Client: The target is a type II toxin-antitoxin system RelE/ParE family toxin from Erwinia: MTQGKRIKLTPKARDDLKDIFSYGVSHYGEVAADADIDRIFTALDMLKHHEIGQRRAEVGENMFSLVAAEHLLFFRPEYEDILVVRVLHHSRDVKRQQHWF

The starting nanobody, numbered sequentially, is: QVQLQESGGGLVQAGGSLRLSCAASGNTFSIAAMGWYRQAPGKERELVASIIGYSIKDYADSVKGRFTISRDNAKNTVYLQMNSLKPEDTAVYYCAAISLFYAVSLELEAEDYQYWGQGTQVTVSS

Co-folded model of the target and the binder:
């Protein structure tokens, strides 16, 4: 296997992870919140090595999503990187919310 | 706000084993990744092994198959099991950590890590 692409996170994606962790701590406790973050990182690692995900043209050109537990990873494949743009709870209605990206 | 303390270093004969531990204290619940680096005299500090979360592990080629990184359930302690030790493994071993809120990519390099321990000496004799 040749090396996969590098995973980069936008400032918004990093803020999303902070929000997910903070929410989880408040509602489920620190251990559960930490486990949620681990599942998201595991999904990001899969993205390095596999061309997976669903095209999401409704939220932007060259935008894709991948399910990670209770969240969706929104990302753009680039030449050498995969740019993670957002990490949003799967219940969020992203239709007509293109400014979120 | 996070302090790291290594332990488990020492003198061991070639072919032997050691287990290093790195205990984190302070605001540890936000730590996304921890790693082990080593530095031999006259050489640059180099990655030995890293772990993101509990399961995303990376190893230097020189230690693959011999060393295993793991992390406890509370993510407060990381371990390095070192088997089949060689004189070339002689170095000061440093623990490093980075918080979730500071990481900009999953491809971490030494300068990305926020917290470092003081190091523990591992000496492998012939």
């Amino acid at each position: 296997m040749t090396q996969g692409k590098r995973i980069k996170l936008t400032p918004k994606a990093r803020d999303d992870l902070k929000d997910i962790f903070s929410y989880g701590v408040s509602h489920y406790g620190e251990v559960a919140a930490d486990a949620d973050i681990d599942r998201i990182f595991t999904a990001l690692d899969m993205l390095k090595h596999h061309e997976i995900g669903q095209r999401r043209a409704e939220v932007g050109e060259n935008m894709f999503s991948l399910v990670a537990a209770e969240h969706l990873l929104f990302f753009r494949p680039e030449y050498e990187d995969i740019l993670v743009v957002r990490v949003l709870h799967h219940s969020r209605d992203v239709k007509r919310q293109q400014h979120w990206f | 706000q996070v302090q790291l303390q290594e332990s488990g270093g020492g003198l061991v004969q070639a072919g032997g084993s050691l287990r290093l531990s790195c205990a984190a204290s302070g605001n540890t619940f936000s730590i996304a990744a921890m790693g082990w680096y080593r530095q031999a005299p006259g050489k640059e500090r180099e990655l030995v092994a890293s772990i993101i979360g509990y399961s995303i592990k990376d190893y230097a080629d020189s230690v693959k198959g011999r060393f295993t990184i793991s992390r406890d359930n509370a993510k407060n302690t990381v371990y390095l099991q070192m088997n089949s030790l060689k004189p070339e493994d002689t170095a000061v071993y440093y623990c490093a950590a980075i918080s979730l809120f500071y990481a900009v990519s999953l491809e971490l390099e030494a300068e990305d890590y926020q917290y470092w321990g003081q190091g523990t000496q591992v000496t492998v004799s012939s």

Consultant: All structures and binding effects described here are computer predictions, with no laboratory measurement behind them.

Client: What does p.Phe29Leu do in the binder's CDR1?

Consultant: It ranks level with the parent sequence, the best design so far. Leucine rests against the target's Phe21 and Glu30 as phenylalanine does, so the ring seems dispensable.

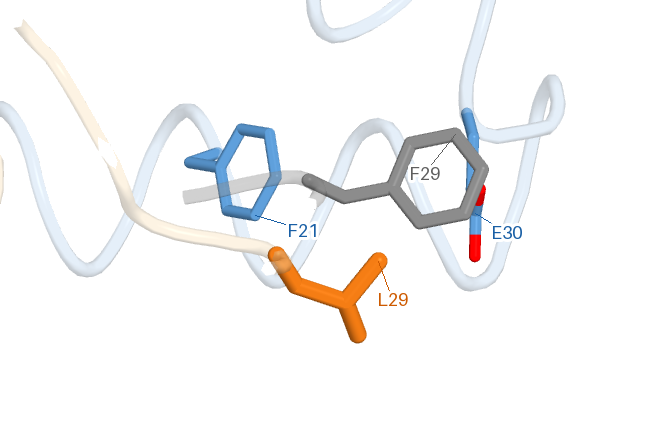
The change p.Phe29Leu beside Phe21 and Glu30, with the old side chain gray, the new one orange and target residues blue. Dashes in these pictures mark polar contacts in a single prediction; the text goes by what most predictions agree on, which may be fewer bonds.

Client: And p.Leu100Lys, in CDR3?

Consultant: That is predicted to weaken binding. Leu100 lies on a hydrophobic patch formed by the target's Leu17, Phe21, Ile37 and Phe41; with lysine, no reliable pose emerges. A positive charge may suit this patch poorly, especially near the target's Arg14 and Lys18.

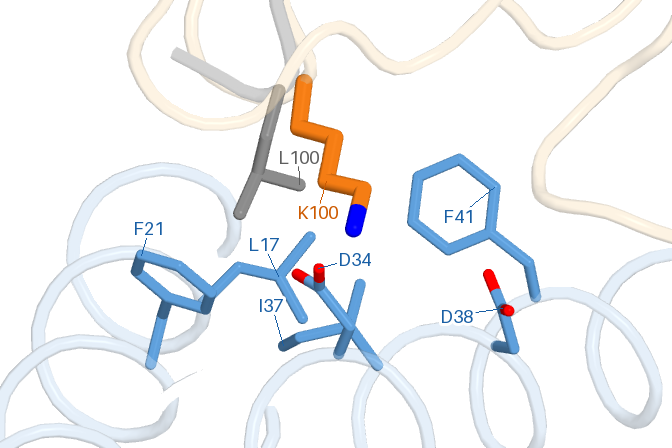
The change p.Leu100Lys with target Leu17, Phe21, Ile37 and Phe41.

Client: What about p.Gly53Ile and p.Ser55Val in CDR2, with p.Val104Ala and p.Leu106Phe in CDR3?

Consultant: The set ranks lower, and its placement is uncertain. In the parent sequence, the CDR2 pair only grazes the target, while Val104 and Leu106 form backbone hydrogen bonds with the target's Leu9 and Ile7. Disturbing that strand pairing could be costly, but no single change can be blamed.

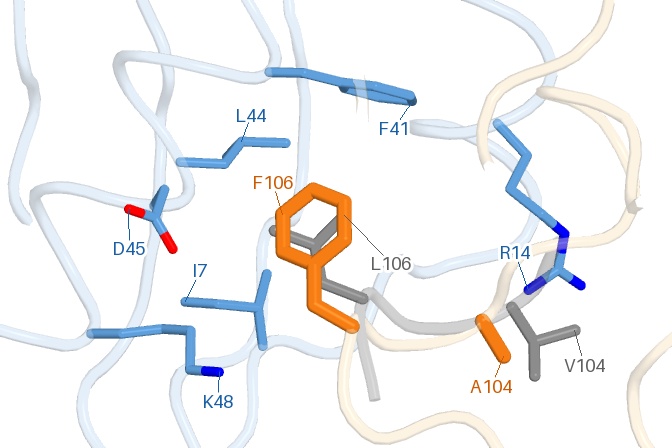
The changes p.Leu106Phe and p.Val104Ala with target Ile7, Arg14, Phe41 and Leu44.

Client: How does p.Leu100Val fare?

Consultant: Predicted binding is essentially unchanged. The shorter valine keeps only the target's Phe41 from leucine's patch, so full coverage appears unnecessary.

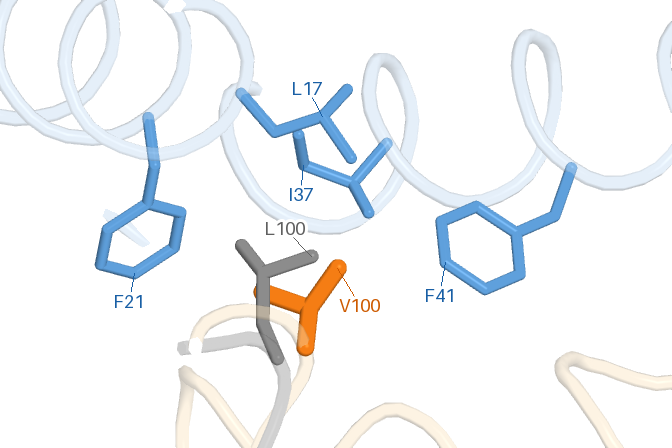
The change p.Leu100Val with target Leu17, Phe21, Ile37 and Phe41.

Client: Suppose we combine p.Phe29Leu, p.Ile56Val, p.Leu100Glu and p.Val104Leu.

Consultant: The rank holds about steady, though the pose shifts. Leu29 keeps the target's Glu30, Val56 in CDR2 keeps Phe41 and Asp45, and Glu100 finds no lasting partner. The backbone bonds to the target's Leu9 and Ile7 from positions 104 and 106 disappear, while the binder's Leu104 and Tyr102 bond to Arg14, perhaps compensating.

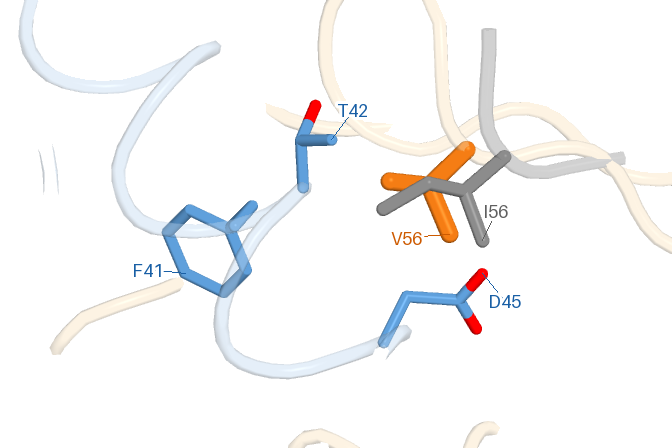
The change p.Ile56Val with target Phe41, Thr42 and Asp45.

Client: What happens with p.Leu100Ile?

Consultant: It ranks alongside the parent sequence. Isoleucine retains only the target's Phe21, which the binder's Ser30 and Phe101 now also touch. That may offset the loss of the strand bonds from Val104 and Leu106.

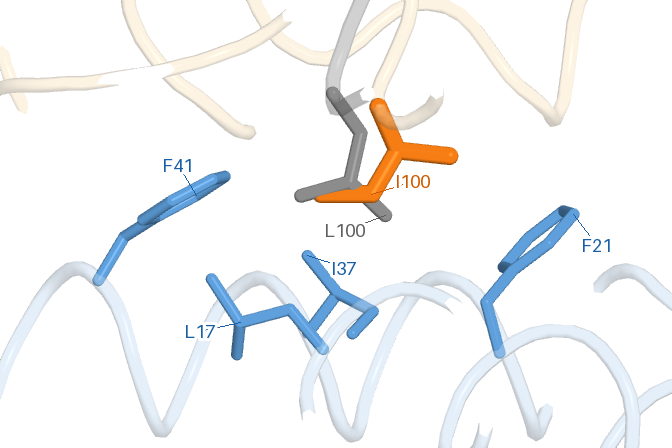
The change p.Leu100Ile with target Leu17, Phe21, Ile37 and Phe41.

Client: And p.Tyr54Gly, p.Ser55Asn, p.Leu100Phe and p.Leu106Ala together?

Consultant: This round ranks far lower, with no dependable pose. It removes the side chain of Tyr54, which leans on the target's Asp38, and shortens Leu106, which nestles against Ile7, Phe41 and Leu44. Lost packing is a plausible cause, though the changes cannot be separated.

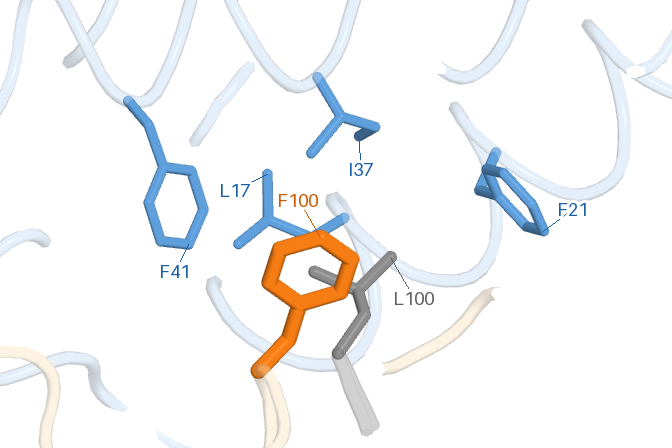
The change p.Leu100Phe with target Leu17, Phe21, Ile37 and Phe41.

Client: What does p.Ala103Tyr do in CDR3?

Consultant: It leaves predicted binding about where it was. Alanine just brushes the target's Arg14, whereas tyrosine reaches Phe41, and the binder's Leu106 picks up Asp45. The added contact brings no evident benefit.

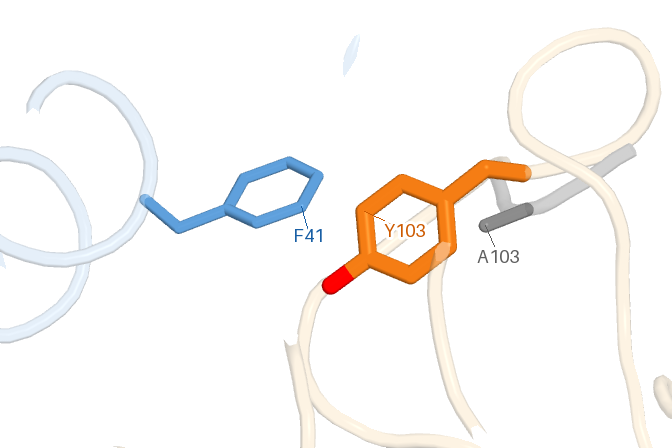
The change p.Ala103Tyr beside target Phe41.

Client: How about p.Tyr54Phe?

Consultant: The ranking hardly moves. Both residues lie against the target's Asp38 and hydrogen-bond to it through their backbone, so the hydroxyl looks unnecessary.

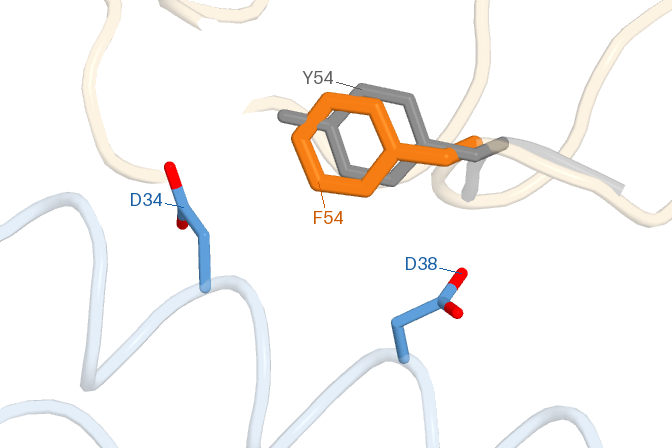
The change p.Tyr54Phe with target Asp34 and Asp38.

Client: And p.Ile52Arg, in CDR2?

Consultant: Binding is predicted to weaken. Ile52 sits against the target's Phe41, and the arginine variant cannot be placed convincingly. A long, charged side chain probably fits that hydrophobic contact badly.

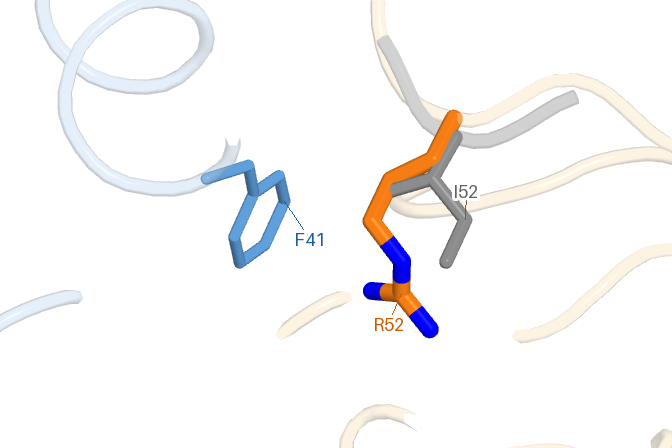
The change p.Ile52Arg beside target Phe41.

Client: What follows from p.Glu107Lys in CDR3?

Consultant: It is predicted to weaken binding sharply. Glu107 forms a salt bridge with the target's Lys48, lies along Arg6 and hydrogen-bonds to the Ile7 backbone. Lysine yields no trustworthy pose, likely because it puts a positive charge among positive neighbors.

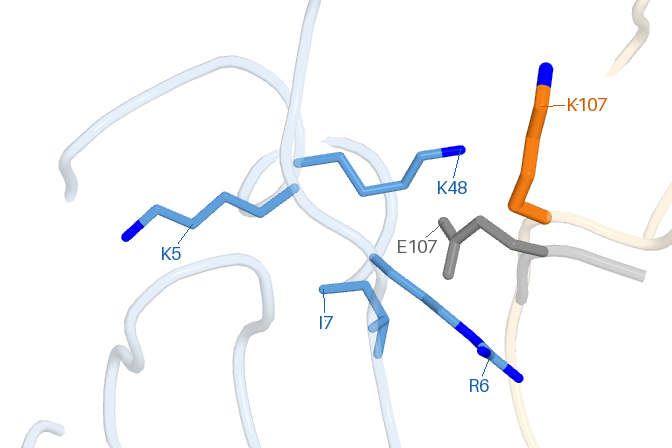
The change p.Glu107Lys with target Lys5, Arg6, Ile7 and Lys48.

Client: Does p.Phe101Leu matter?

Consultant: Its rank is much the same. Leucine preserves this CDR3 position's contact with the target's Lys18 and adds a backbone bond to Arg14, suggesting no need for an aromatic ring.

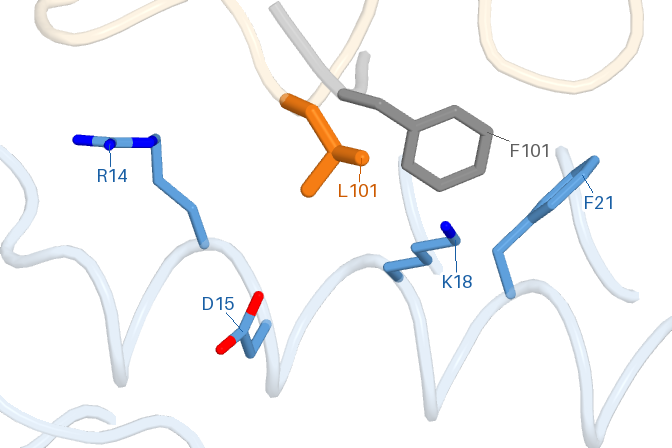
The change p.Phe101Leu with target Arg14 and Lys18.

Client: What about p.Leu106Thr?

Consultant: It ranks lower, and the binding pose becomes doubtful. Smaller and more polar, threonine probably cannot replace leucine among the target's Ile7, Phe41 and Leu44. The earlier sets with phenylalanine or alanine here also ranked lower, consistent with a need for leucine's shape.

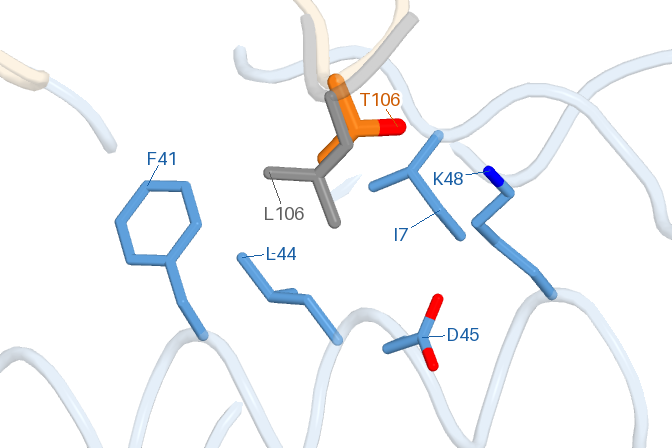
The change p.Leu106Thr with target Ile7, Phe41 and Leu44.

Client: And p.Ile52Asn, p.Gly53Ser, p.Tyr54Pro and p.Leu106Phe as a group?

Consultant: They are predicted to weaken binding, leaving no credible pose. Asparagine brings polarity to the contact with the target's Phe41, proline lacks a backbone NH for bonding to Asp38, and phenylalanine may crowd Leu106's site. Any of the changes could be responsible.

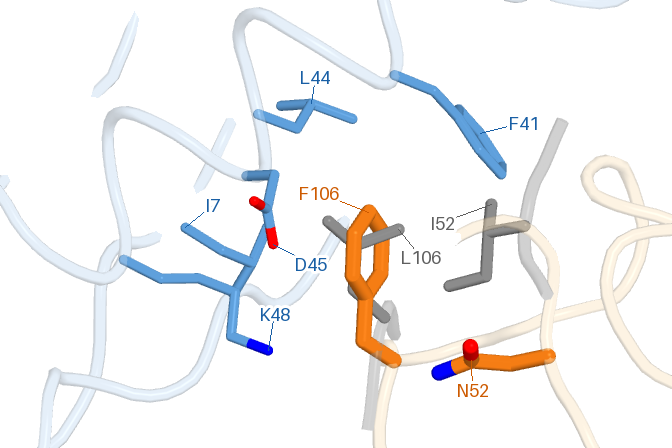
The changes p.Leu106Phe and p.Ile52Asn with target Ile7, Phe41 and Leu44.

Client: How does p.Val104Trp compare?

Consultant: It ranks on a par with the parent sequence. Tryptophan keeps the backbone bond to the target's Leu9 and the Arg14 contact, and also reaches Lys8, while the binder's Ser105 bonds to the Ile7 backbone. Bulk seems tolerated here but unrewarded.

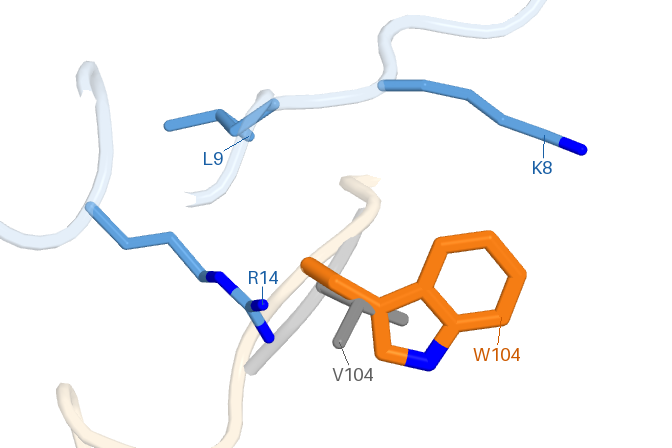
The change p.Val104Trp with target Lys8, Leu9 and Arg14.

Client: What does p.Ala103Ile give?

Consultant: It ranks far higher and is carried into the new parent sequence. Isoleucine only skims the target's Leu9, Arg14 and Phe41, and the binder's Ser105 trades its Lys8 contact for a bond to the Ile7 backbone. That bond also appeared with Trp104, so the contacts do not explain so large a gain. The branched side chain might steady the loop in a way alanine and tyrosine do not.

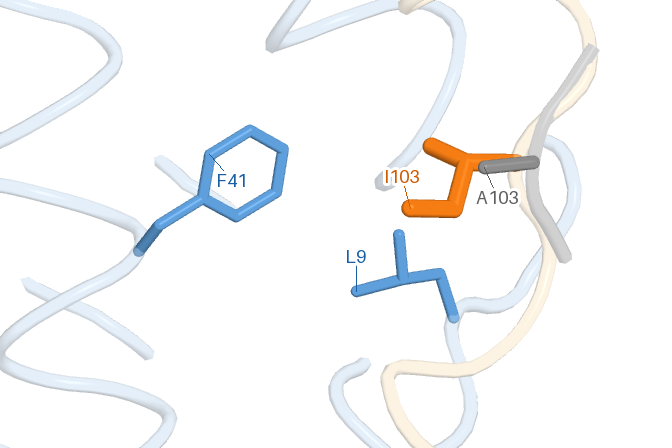
The change p.Ala103Ile with target Leu9 and Phe41.

Client: On that background, what about p.Gly53Lys?

Consultant: It is predicted to strengthen binding and joins the parent sequence. Where glycine scarcely met the target's Asp38, lysine forms a salt bridge with Asp34 and lies across Ile37, Asp38 and Phe41. Its charged tip and hydrocarbon stem seem well matched to this acidic and hydrophobic helix face. The binder's Phe29 also gains Val31 and Asp34, though Tyr54 loses its backbone bond to Asp38.

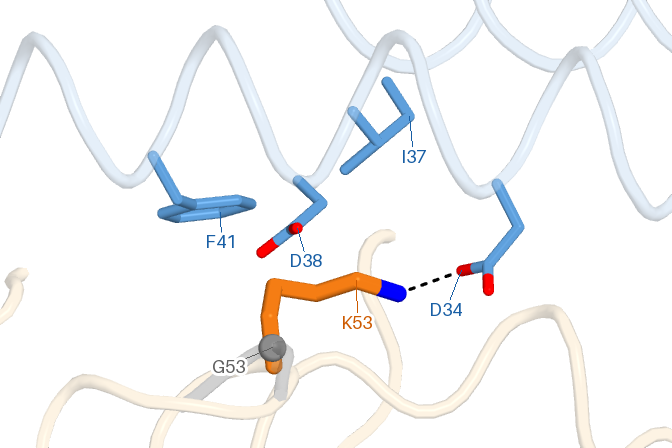
The change p.Gly53Lys with target Asp34, Ile37, Asp38 and Phe41.

Client: And adding p.Ala32Gly in CDR1, with p.Ile56Val, p.Phe101Gly and p.Tyr102Ala?

Consultant: The combination ranks higher and is kept. Gly32 gives up a faint touch on the target's Phe41, Val56 still meets Phe41 and Asp45, Gly101 sheds packing against Lys18 and Phe21, and position 102 has no stable partner before or after. The binder's Tyr54 and Ser55 gain hydrogen bonds to Asp38, while Phe29 loses its recent contacts and Lys53 leaves Phe41. Smaller side chains may let CDR2 settle against Asp38, but no one change earns the credit.

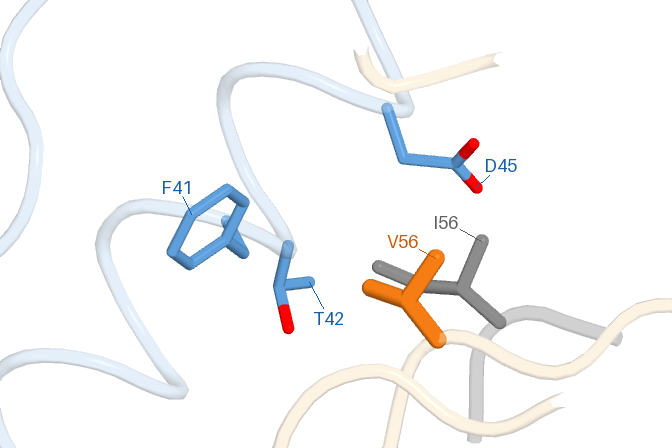
The change p.Ile56Val with target Phe41, Thr42 and Asp45.

Client: Which design is best overall?

Consultant: This latest one, which ranks far higher than the start and has a confidently predicted interface. It carries p.Ala32Gly, p.Gly53Lys, p.Ile56Val, p.Phe101Gly, p.Tyr102Ala and p.Ala103Ile: QVQLQESGGGLVQAGGSLRLSCAASGNTFSIGAMGWYRQAPGKERELVASIIKYSVKDYADSVKGRFTISRDNAKNTVYLQMNSLKPEDTAVYYCAAISLGAIVSLELEAEDYQYWGQGTQVTVSS

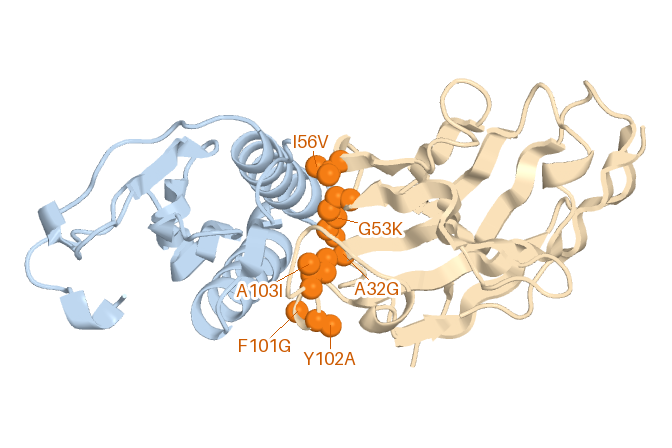
The final complex, with the target pale blue, the binder pale orange and side chains that differ from the start as orange spheres.

Client: So what does this target want from a binder?

Consultant: The predictions favor hydrophobic side chains around the target's Phe41: isoleucine at binder positions 52 and 103, leucine at 106, and medium-sized aliphatic residues at 56 and 100. They favor CDR3 backbone pairing with the target's Ile7 and Leu9, and CDR2 hydrogen bonds to Asp38. Charges do best facing their opposites, with binder Lys53 at the target's Asp34 and binder Glu107 at Lys48.

Binder positions 29, 101 and 104 appear more forgiving. The predictions argue against a positive charge at 52, 100 or 107, and against a small polar residue at 106.